The target is a DUF424 domain-containing protein.

Target sequence: MFSYNLFEQGSDRMLAVCDDDIIGKSFGTGDIEITVSEFYAGKKTGEKEILDIARRSTIINAVGNRIVNLLIKNGLVESSSVLDIGGVKHAQVVST

Starting nanobody (VHH), numbered sequentially along the chain: EVQLVESGGGLVQAGGSLRLSCVASGIILATNLLAWYRQPPGNERDWVATIIRKLKIYADSVKGRFTVSRDNAKNTLYLQMNSLEPEDTATYYCWDEDNAIWGQGTLVTVSS

Predicted starting complex, target first:
Amino acid sequence: MFSYNLFEQGSDRMLAVCDDDIIGKSFGTGDIEITVSEFYAGKKTGEKEILDIARRSTIINAVGNRIVNLLIKNGLVESSSVLDIGGVKHAQVVST
Amino acid sequence: EVQLVESGGGLVQAGGSLRLSCVASGIILATNLLAWYRQPPGNERDWVATIIRKLKIYADSVKGRFTVSRDNAKNTLYLQMNSLEPEDTATYYCWDEDNAIWGQGTLVTVSS
């Protein structure tokens, strides 16, 4: 299961998505840290629906090993653009 | 050296306003996803606002009171905070998503 929020303004549709089991956790230390905050905490969904949403989004912000790997497998995220922060994968995709 | 430096914090009475700045050096903020977070005393870091392109997003607790903005010419992220409440007391941090880095923080204290 995944947790997500959608944000829309003008021509942008932003998907903020995380693995549902990491909400509220922080990863990394010091200056290099990510918090899985309210920004990601929203509706719950599965693989099929989240992929459909991601394909329609102009901006994807993902945190979590399961969601990031899913997006890579489906060609939505390049593996070279993925950050590993304290054992959790993070990726952002910005489309024109 | 790559740095984000927040400024503009201070002591303000309830109902007041402050404008925070986050100036980047060693990196360019231009198109990055930028955010403000805050850490109240003794609590976890909470999301406040995010800006990417023209999209501006706010946590429910600050909607209508806070405005995030960016001046690319000055390589600076701003947070305009109006109608401040004692519950807004926190250390405020800027976050650059693209480089996964935090600023050092600036303390905002709102007294009643």

All structures here are computed, and every effect on binding is a prediction drawn from the modelled interface rather than a measurement.

The first candidate carries L55D in the binder's CDR2, where leucine rests against the target's F7, Q9 and M14. Is this edit likely to reinforce the predicted interaction?

Prediction: No, it is likely to undermine it severely. The candidate cannot be placed on the target with confidence, so its contacts are unknown. A charged aspartate is plausibly a poor neighbor for the nonpolar side chains of F7 and M14. The starting sequence remains the working design.

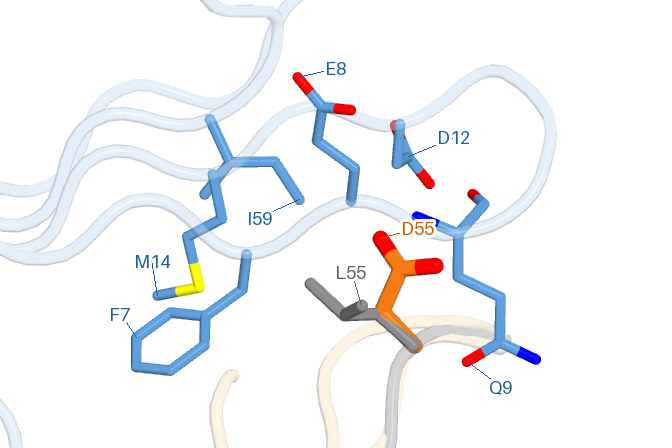
L55D laid onto the starting pose, with the old side chain gray, the new one orange, and target residues including F7, Q9 and M14 blue. Each close-up shows one of several predicted models, with close polar atoms joined by dashes; some don't hold up in repeat predictions, and the text doesn't count them.

In CDR3, the binder's E97 hydrogen-bonds to the target's N61 and H90 and lies against the histidine. May I ask whether E97D is bad news for predicted binding?

Prediction: No, it is very good news. Aspartate makes the same contacts, so these alone do not explain the large gain. Being one methylene shorter, it may hold the same acidic group in place with less strain or less loss of flexibility. E97D joins the working design.

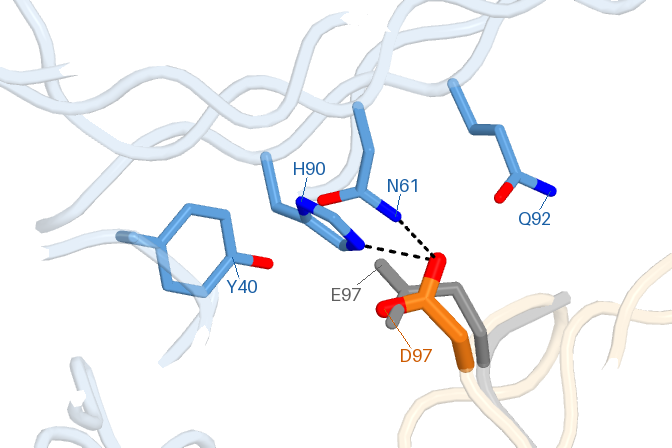
E97D beside the target's Y40, N61, H90 and Q92.

The binder's R53, in CDR2, presses against the target's D12, forms a salt bridge with it, and hydrogen-bonds to the target backbone at S95. Does R53N strengthen the binder's modelled hold?

Prediction: No, binding is expected to weaken. Asparagine only grazes the target's D12, I59 and V94. It is short and neutral, and the loss of the salt bridge and hydrogen bond probably accounts for the decline. R53 stays.

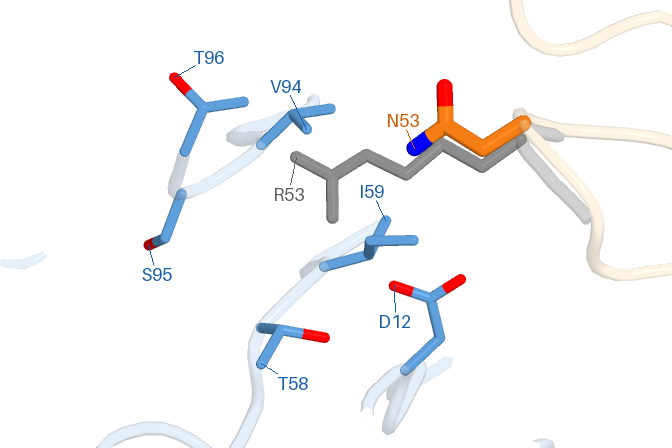
R53N with target residues including D12, I59, V94 and S95.

Say we engineer I57W into CDR2, where the binder's isoleucine sits against the target's F7. Should we expect a gain, a loss or no real change in binding?

Prediction: A large loss. Tryptophan touches both F7 and M14 of the target, and the binder's W47 now reaches F7 too. More contact need not mean a better fit: the bulky ring may force its neighbors into a less favorable arrangement. The edit is dropped.

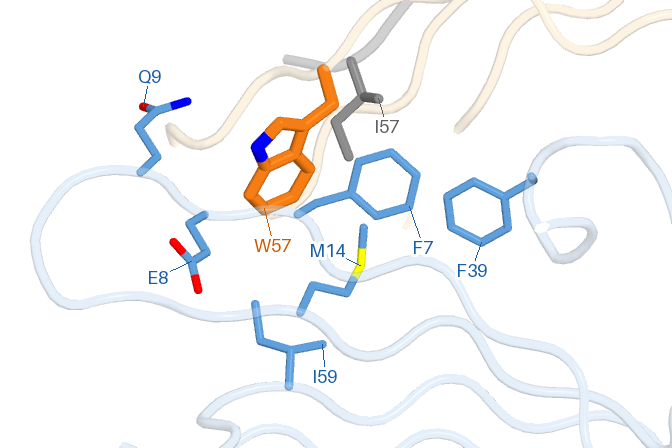
I57W among target residues including F7, M14 and F39.

The binder's K54, also in CDR2, hydrogen-bonds through its backbone to the target's Q9. How would you summarize the predicted consequence of K54Y?

Prediction: Reduced binding. Tyrosine makes only glancing contact with Q9, and the backbone bond is gone. Since tyrosine has the same backbone groups as lysine, the loop may have shifted, and losing the positive charge could also matter. The working design keeps K54.

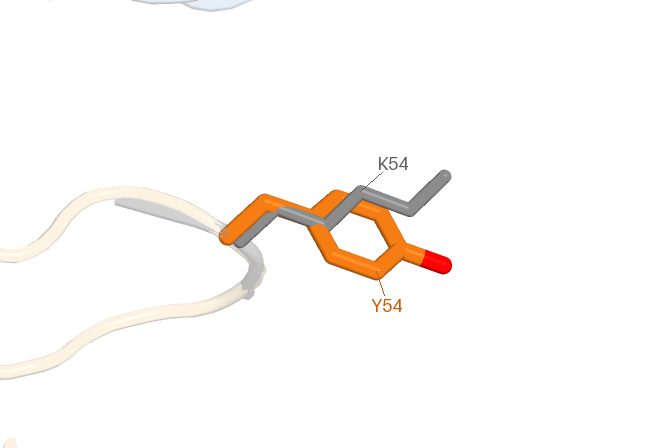
K54Y, with no target residue near enough to be drawn.

In CDR3, the binder's A100 nestles against the target's I85. True or false: relative to the working design, A100S would be expected to favor binding?

Prediction: False; it would disfavor binding. Serine skims the target's D31, I32, E33, L83, I85 and H90 without settling against any of them. The likely cost is a polar hydroxyl placed by a hydrophobic patch, with no hydrogen bond to the target in return. Alanine is retained.

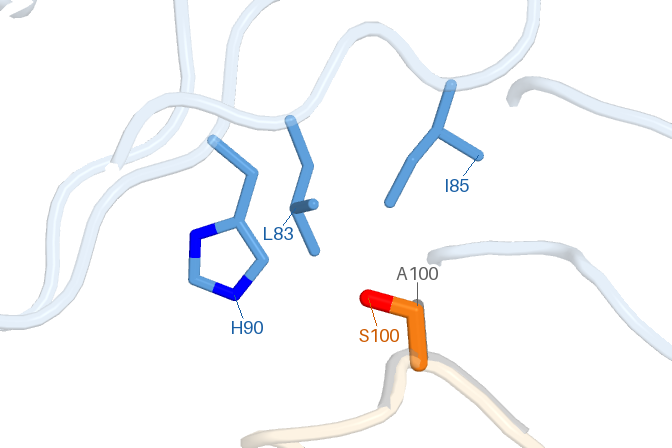
A100S near the target's L83, I85 and H90.

The binder's D97 hydrogen-bonds to the target's N61 and H90 and leans on H90. Is D97G likely to reinforce the modelled interaction?

Prediction: No, it is likely to undermine it. Glycine offers only a backbone hydrogen bond to H90. Elsewhere, the binder's W95 and A100 gain hydrogen bonds to the backbone of the target's E33, while W95 loses its packing there. These changes apparently cannot make up for the missing carboxylate, and D97 stays.

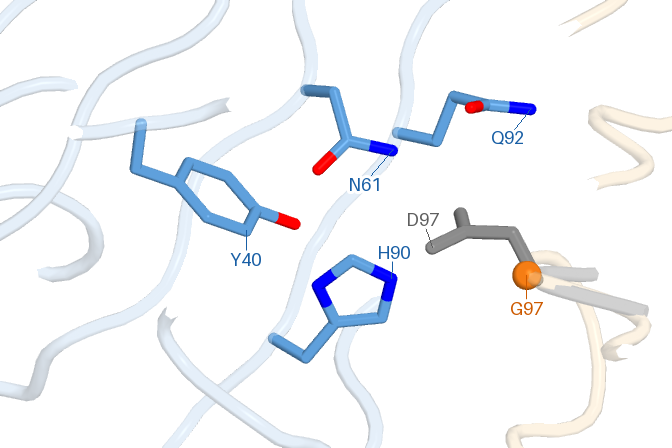
D97G alongside the target's Y40, N61, H90 and Q92.

D97M replaces the same binder aspartate, the partner of the target's N61 and H90, with a longer, nonpolar side chain. If you don't mind my asking, is that bad news for predicted binding?

Prediction: Yes, it is very bad news. Methionine lies against N61 and H90 but hydrogen-bonds to neither, though the binder's K56 gains a backbone bond to the target's Q9. Covering polar groups without giving them partners may be why methionine fares so poorly. The edit is set aside.

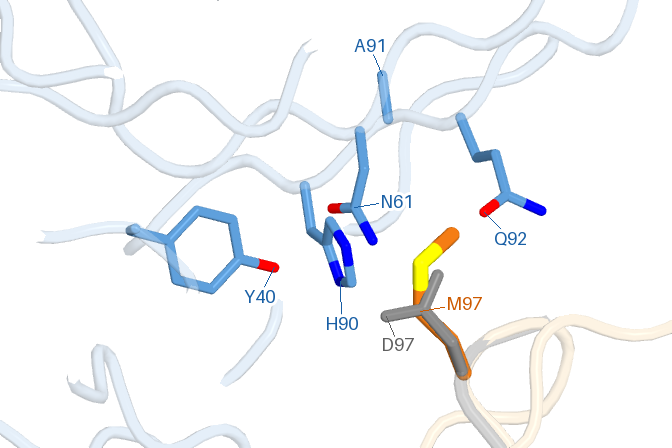
D97M with the target's Y40, N61, H90, A91 and Q92.

The binder's T50, in CDR2, rests on the target's F39. Does T50I strengthen the predicted grip on the target?

Prediction: No, the computed binding gets weaker. Isoleucine still meets F39, the binder's D46 gains packing and a hydrogen bond with the target's E38, and the binder's K56 backbone bonds to the target's Q9. These contacts do not explain the loss, although isoleucine may be a little large for the space. T50 is kept.

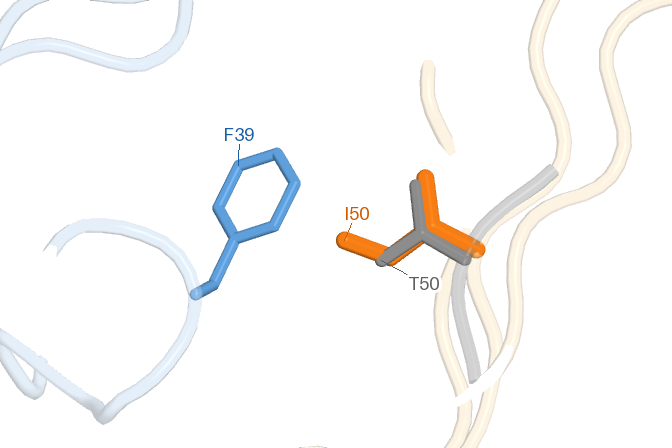
T50I next to the target's F39.

Suppose we build I57P into the binder, again replacing the isoleucine that touches the target's F7. Is the expectation a gain, a loss or no real change in binding?

Prediction: A gain. Proline touches F7 as well, so no new partner accounts for the improvement. Its compact ring restricts the backbone and may steady CDR2 in a shape that suits the target. The working design now carries I57P together with E97D.

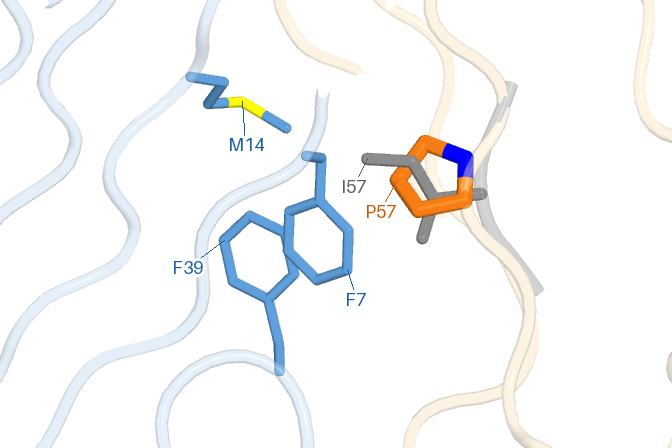
I57P beside the target's F7, M14 and F39.

With proline in place, the binder's L55 contacts the target's F7, E8, Q9, D12 and M14. How would you sum up the expected effect of L55D in this setting?

Prediction: Greatly reduced binding. Aspartate keeps only the M14 contact. The binder's P57 also reaches M14, while its R53 stops packing against the target's D12. The same result in two backgrounds suggests that this site resists an acid, perhaps because it is partly nonpolar and close to the acidic D12. Leucine stays.

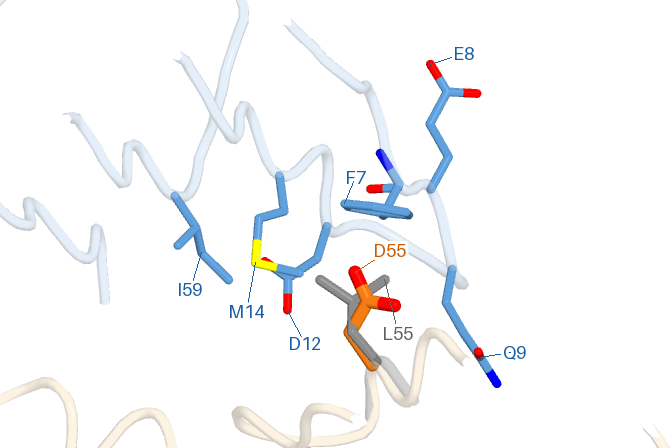
L55D amid the target's F7, E8, Q9, D12, M14 and I59.

The binder's P57 lies against the target's F7. True or false: compared with the working design, P57R would be predicted to favor binding?

Prediction: False; it would strongly disfavor binding. Arginine still touches F7, and the binder's K54 gains a backbone bond to the target's Q9. However, the binder's L55 and A100 lose their packing against the target's D12 and I85, respectively. A long, flexible side chain in place of proline may disturb how the whole binder sits. P57 remains.

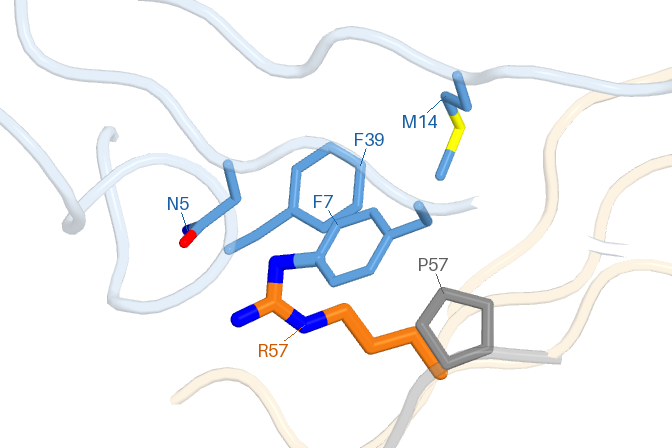
P57R near the target's N5, F7, M14 and F39.

T50V swaps a hydroxyl for a methyl group on the binder threonine that meets the target's F39. Is the predicted interaction likely to be reinforced?

Prediction: No, it is likely left as it is. Valine keeps the F39 contact. The binder's D46 gains packing and a hydrogen bond with the target's E38, while the binder's R53 loses packing with the target's D12. Valine matches threonine's shape and isoleucine is larger, so size seems to matter more here than the hydroxyl. The working design retains T50.

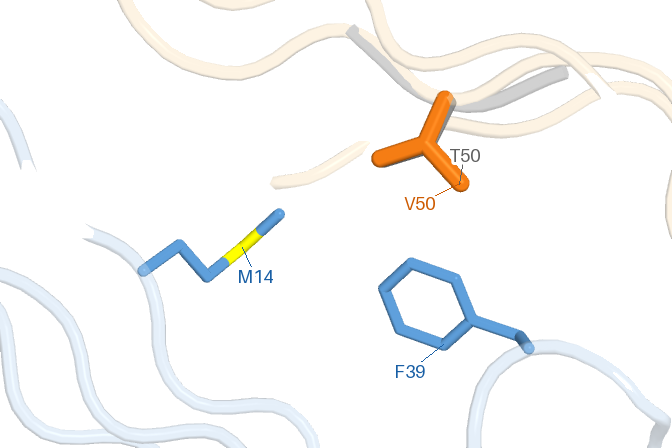
T50V with the target's M14 and F39.

A100G removes the methyl group from the binder alanine that touches the target's I85. Might I ask whether this is bad news for modelled binding?

Prediction: Yes, it is bad news. Glycine merely brushes the target's D31, I32, E33, L83 and I85. As with serine, the loss of a small nonpolar contact is a reasonable explanation, and glycine may also loosen the loop. The edit is not carried forward.

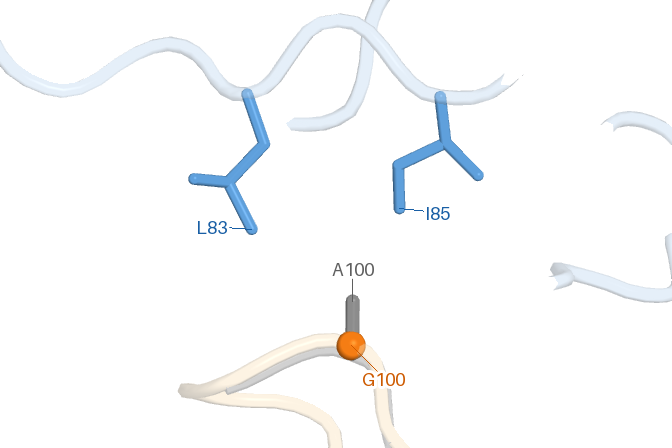
A100G beside the target's L83 and I85.

L55Y puts an aromatic ring where the binder's leucine meets the target's F7, E8, Q9, D12 and M14. Does it strengthen the binder's predicted hold?

Prediction: No, binding is computed to be far weaker. On the target, tyrosine contacts Q9, D12, M14 and I59 and hydrogen-bonds to D12, T58 and the R13 backbone, but leaves F7 and E8. The binder's R53 loses its packing and salt bridge with D12, which pairs with the binder's K54 instead. The new bonds probably come at the cost of a better original fit. L55 is kept.

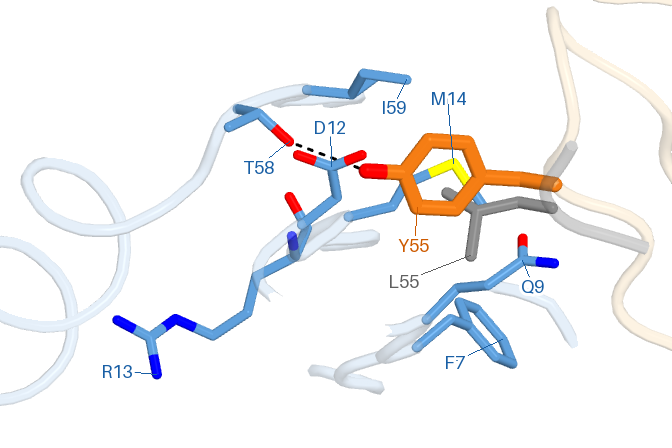
L55Y among the target's F7, Q9, D12, R13, M14, T58 and I59.

Say we introduce K54R, at a binder lysine that now only grazes the target's Q9. Would you predict a gain, a loss or no real change in binding?

Prediction: No real change. Arginine lightly brushes the target's Q9, G10 and S11, and the binder's R53 loses its packing against the target's D12. Set beside the tyrosine result, this suggests that either flexible, positive side chain serves at this peripheral position. The working design keeps lysine.

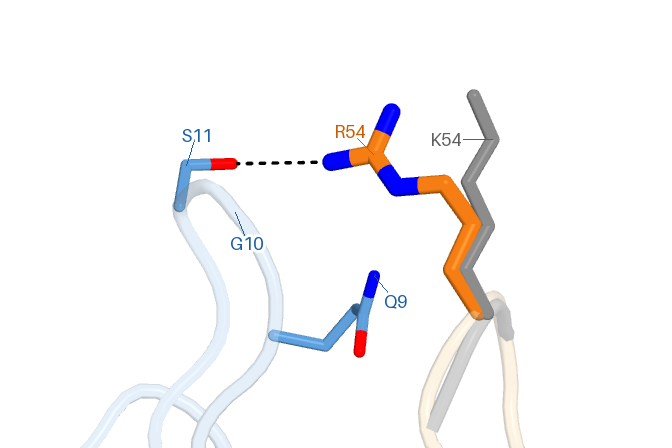
K54R near the target's Q9, G10 and S11.

A100P places a ring where the binder's alanine rests on the target's I85. What, in brief, is the expected consequence for binding?

Prediction: Essentially unaltered binding. Proline lies against both L83 and I85 of the target. It preserves the nonpolar contact that serine and glycine weaken, which may be why it is tolerated, but its wider reach brings no clear benefit. A100 stays.

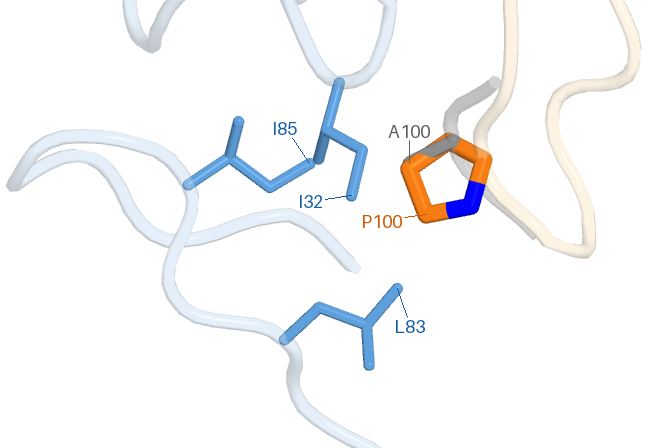
A100P with the target's I32, L83 and I85.

In CDR1, the binder's L33 sits against the target's Q92. True or false: relative to the working design, L33K would favor modelled binding?

Prediction: False; it would disfavor binding by a wide margin. Lysine contacts the target's F39, N61 and Q92, while the binder's D97 loses its packing against the target's H90. The likely trouble is a partly buried charge that also disturbs the neighboring polar site. Leucine is retained.

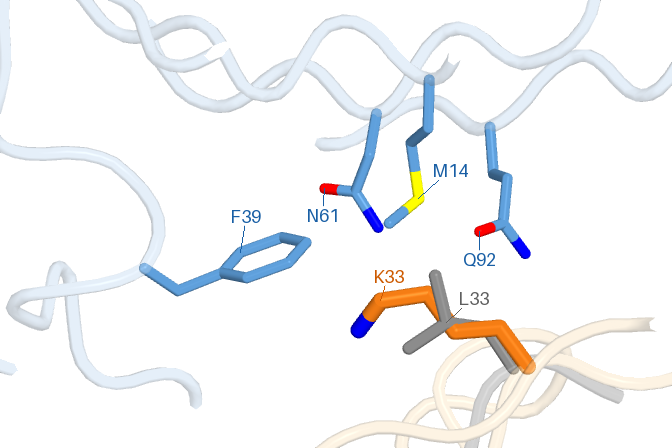
L33K amid the target's M14, F39, N61 and Q92.

P57L exchanges the binder proline next to the target's F7 for a larger hydrophobic residue. Is this likely to reinforce the predicted interaction?

Prediction: No, it is likely to undermine it greatly. Leucine keeps the F7 contact and the binder's L33 gains one with the target's M14, but the binder's L55 comes away from the target's F7 and E8. Isoleucine, tryptophan, arginine and leucine all touch F7 from this position, so proline's advantage probably lies in its compactness or rigidity. P57 stays.

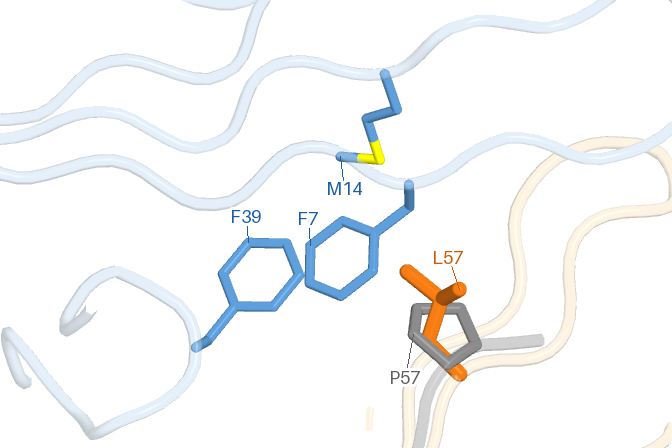
P57L alongside the target's F7, M14 and F39.

The best design overall carries E97D and I57P, and it is predicted to bind far better than the starting nanobody, with a confidently modelled interface.

Final sequence: EVQLVESGGGLVQAGGSLRLSCVASGIILATNLLAWYRQPPGNERDWVATIIRKLKPYADSVKGRFTVSRDNAKNTLYLQMNSLEPEDTATYYCWDDDNAIWGQGTLVTVSS

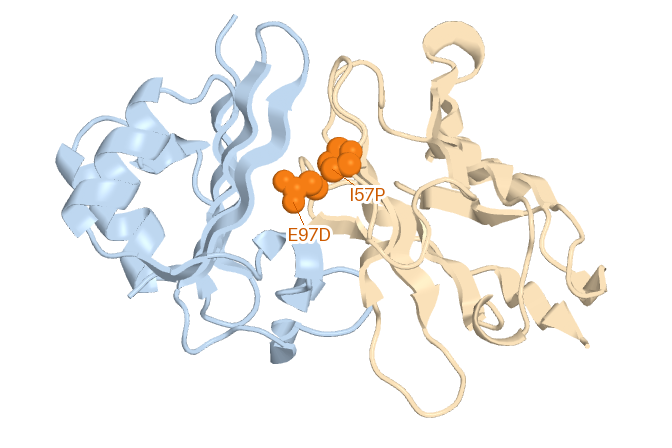
The whole final complex, with the target pale blue, the binder pale orange, and the side chains changed by I57P and E97D as orange spheres.

Against this target, the predictions favor a closely fitted CDR2. That means leucine at binder position 55 against the target's F7, Q9 and M14, proline at 57 beside F7, and arginine at 53 to pair with the target's D12. Binder position 50 suits a small branched residue, threonine or valine, against the target's F39, while 54 accepts lysine or arginine.

In CDR3, they favor a short acid at 97 that hydrogen-bonds to the target's N61 and H90, and a compact nonpolar residue at 100, alanine or proline, against the target's I85. In CDR1, leucine is preferred to lysine at 33. The binder's Y37, W47, I52, W95, D98 and W102 complete the modelled interface, though no candidate tests them.

The predictions argue against an acid at binder position 55, a positive charge at 33 or 57, extra bulk at 50, 55 or 57, tyrosine at 54, and serine or glycine at 100. They also disfavor stripping the charged groups from 53 and 97. Added contacts are a poor guide here, since both favorable edits keep their target partners and appear simply to fit them better.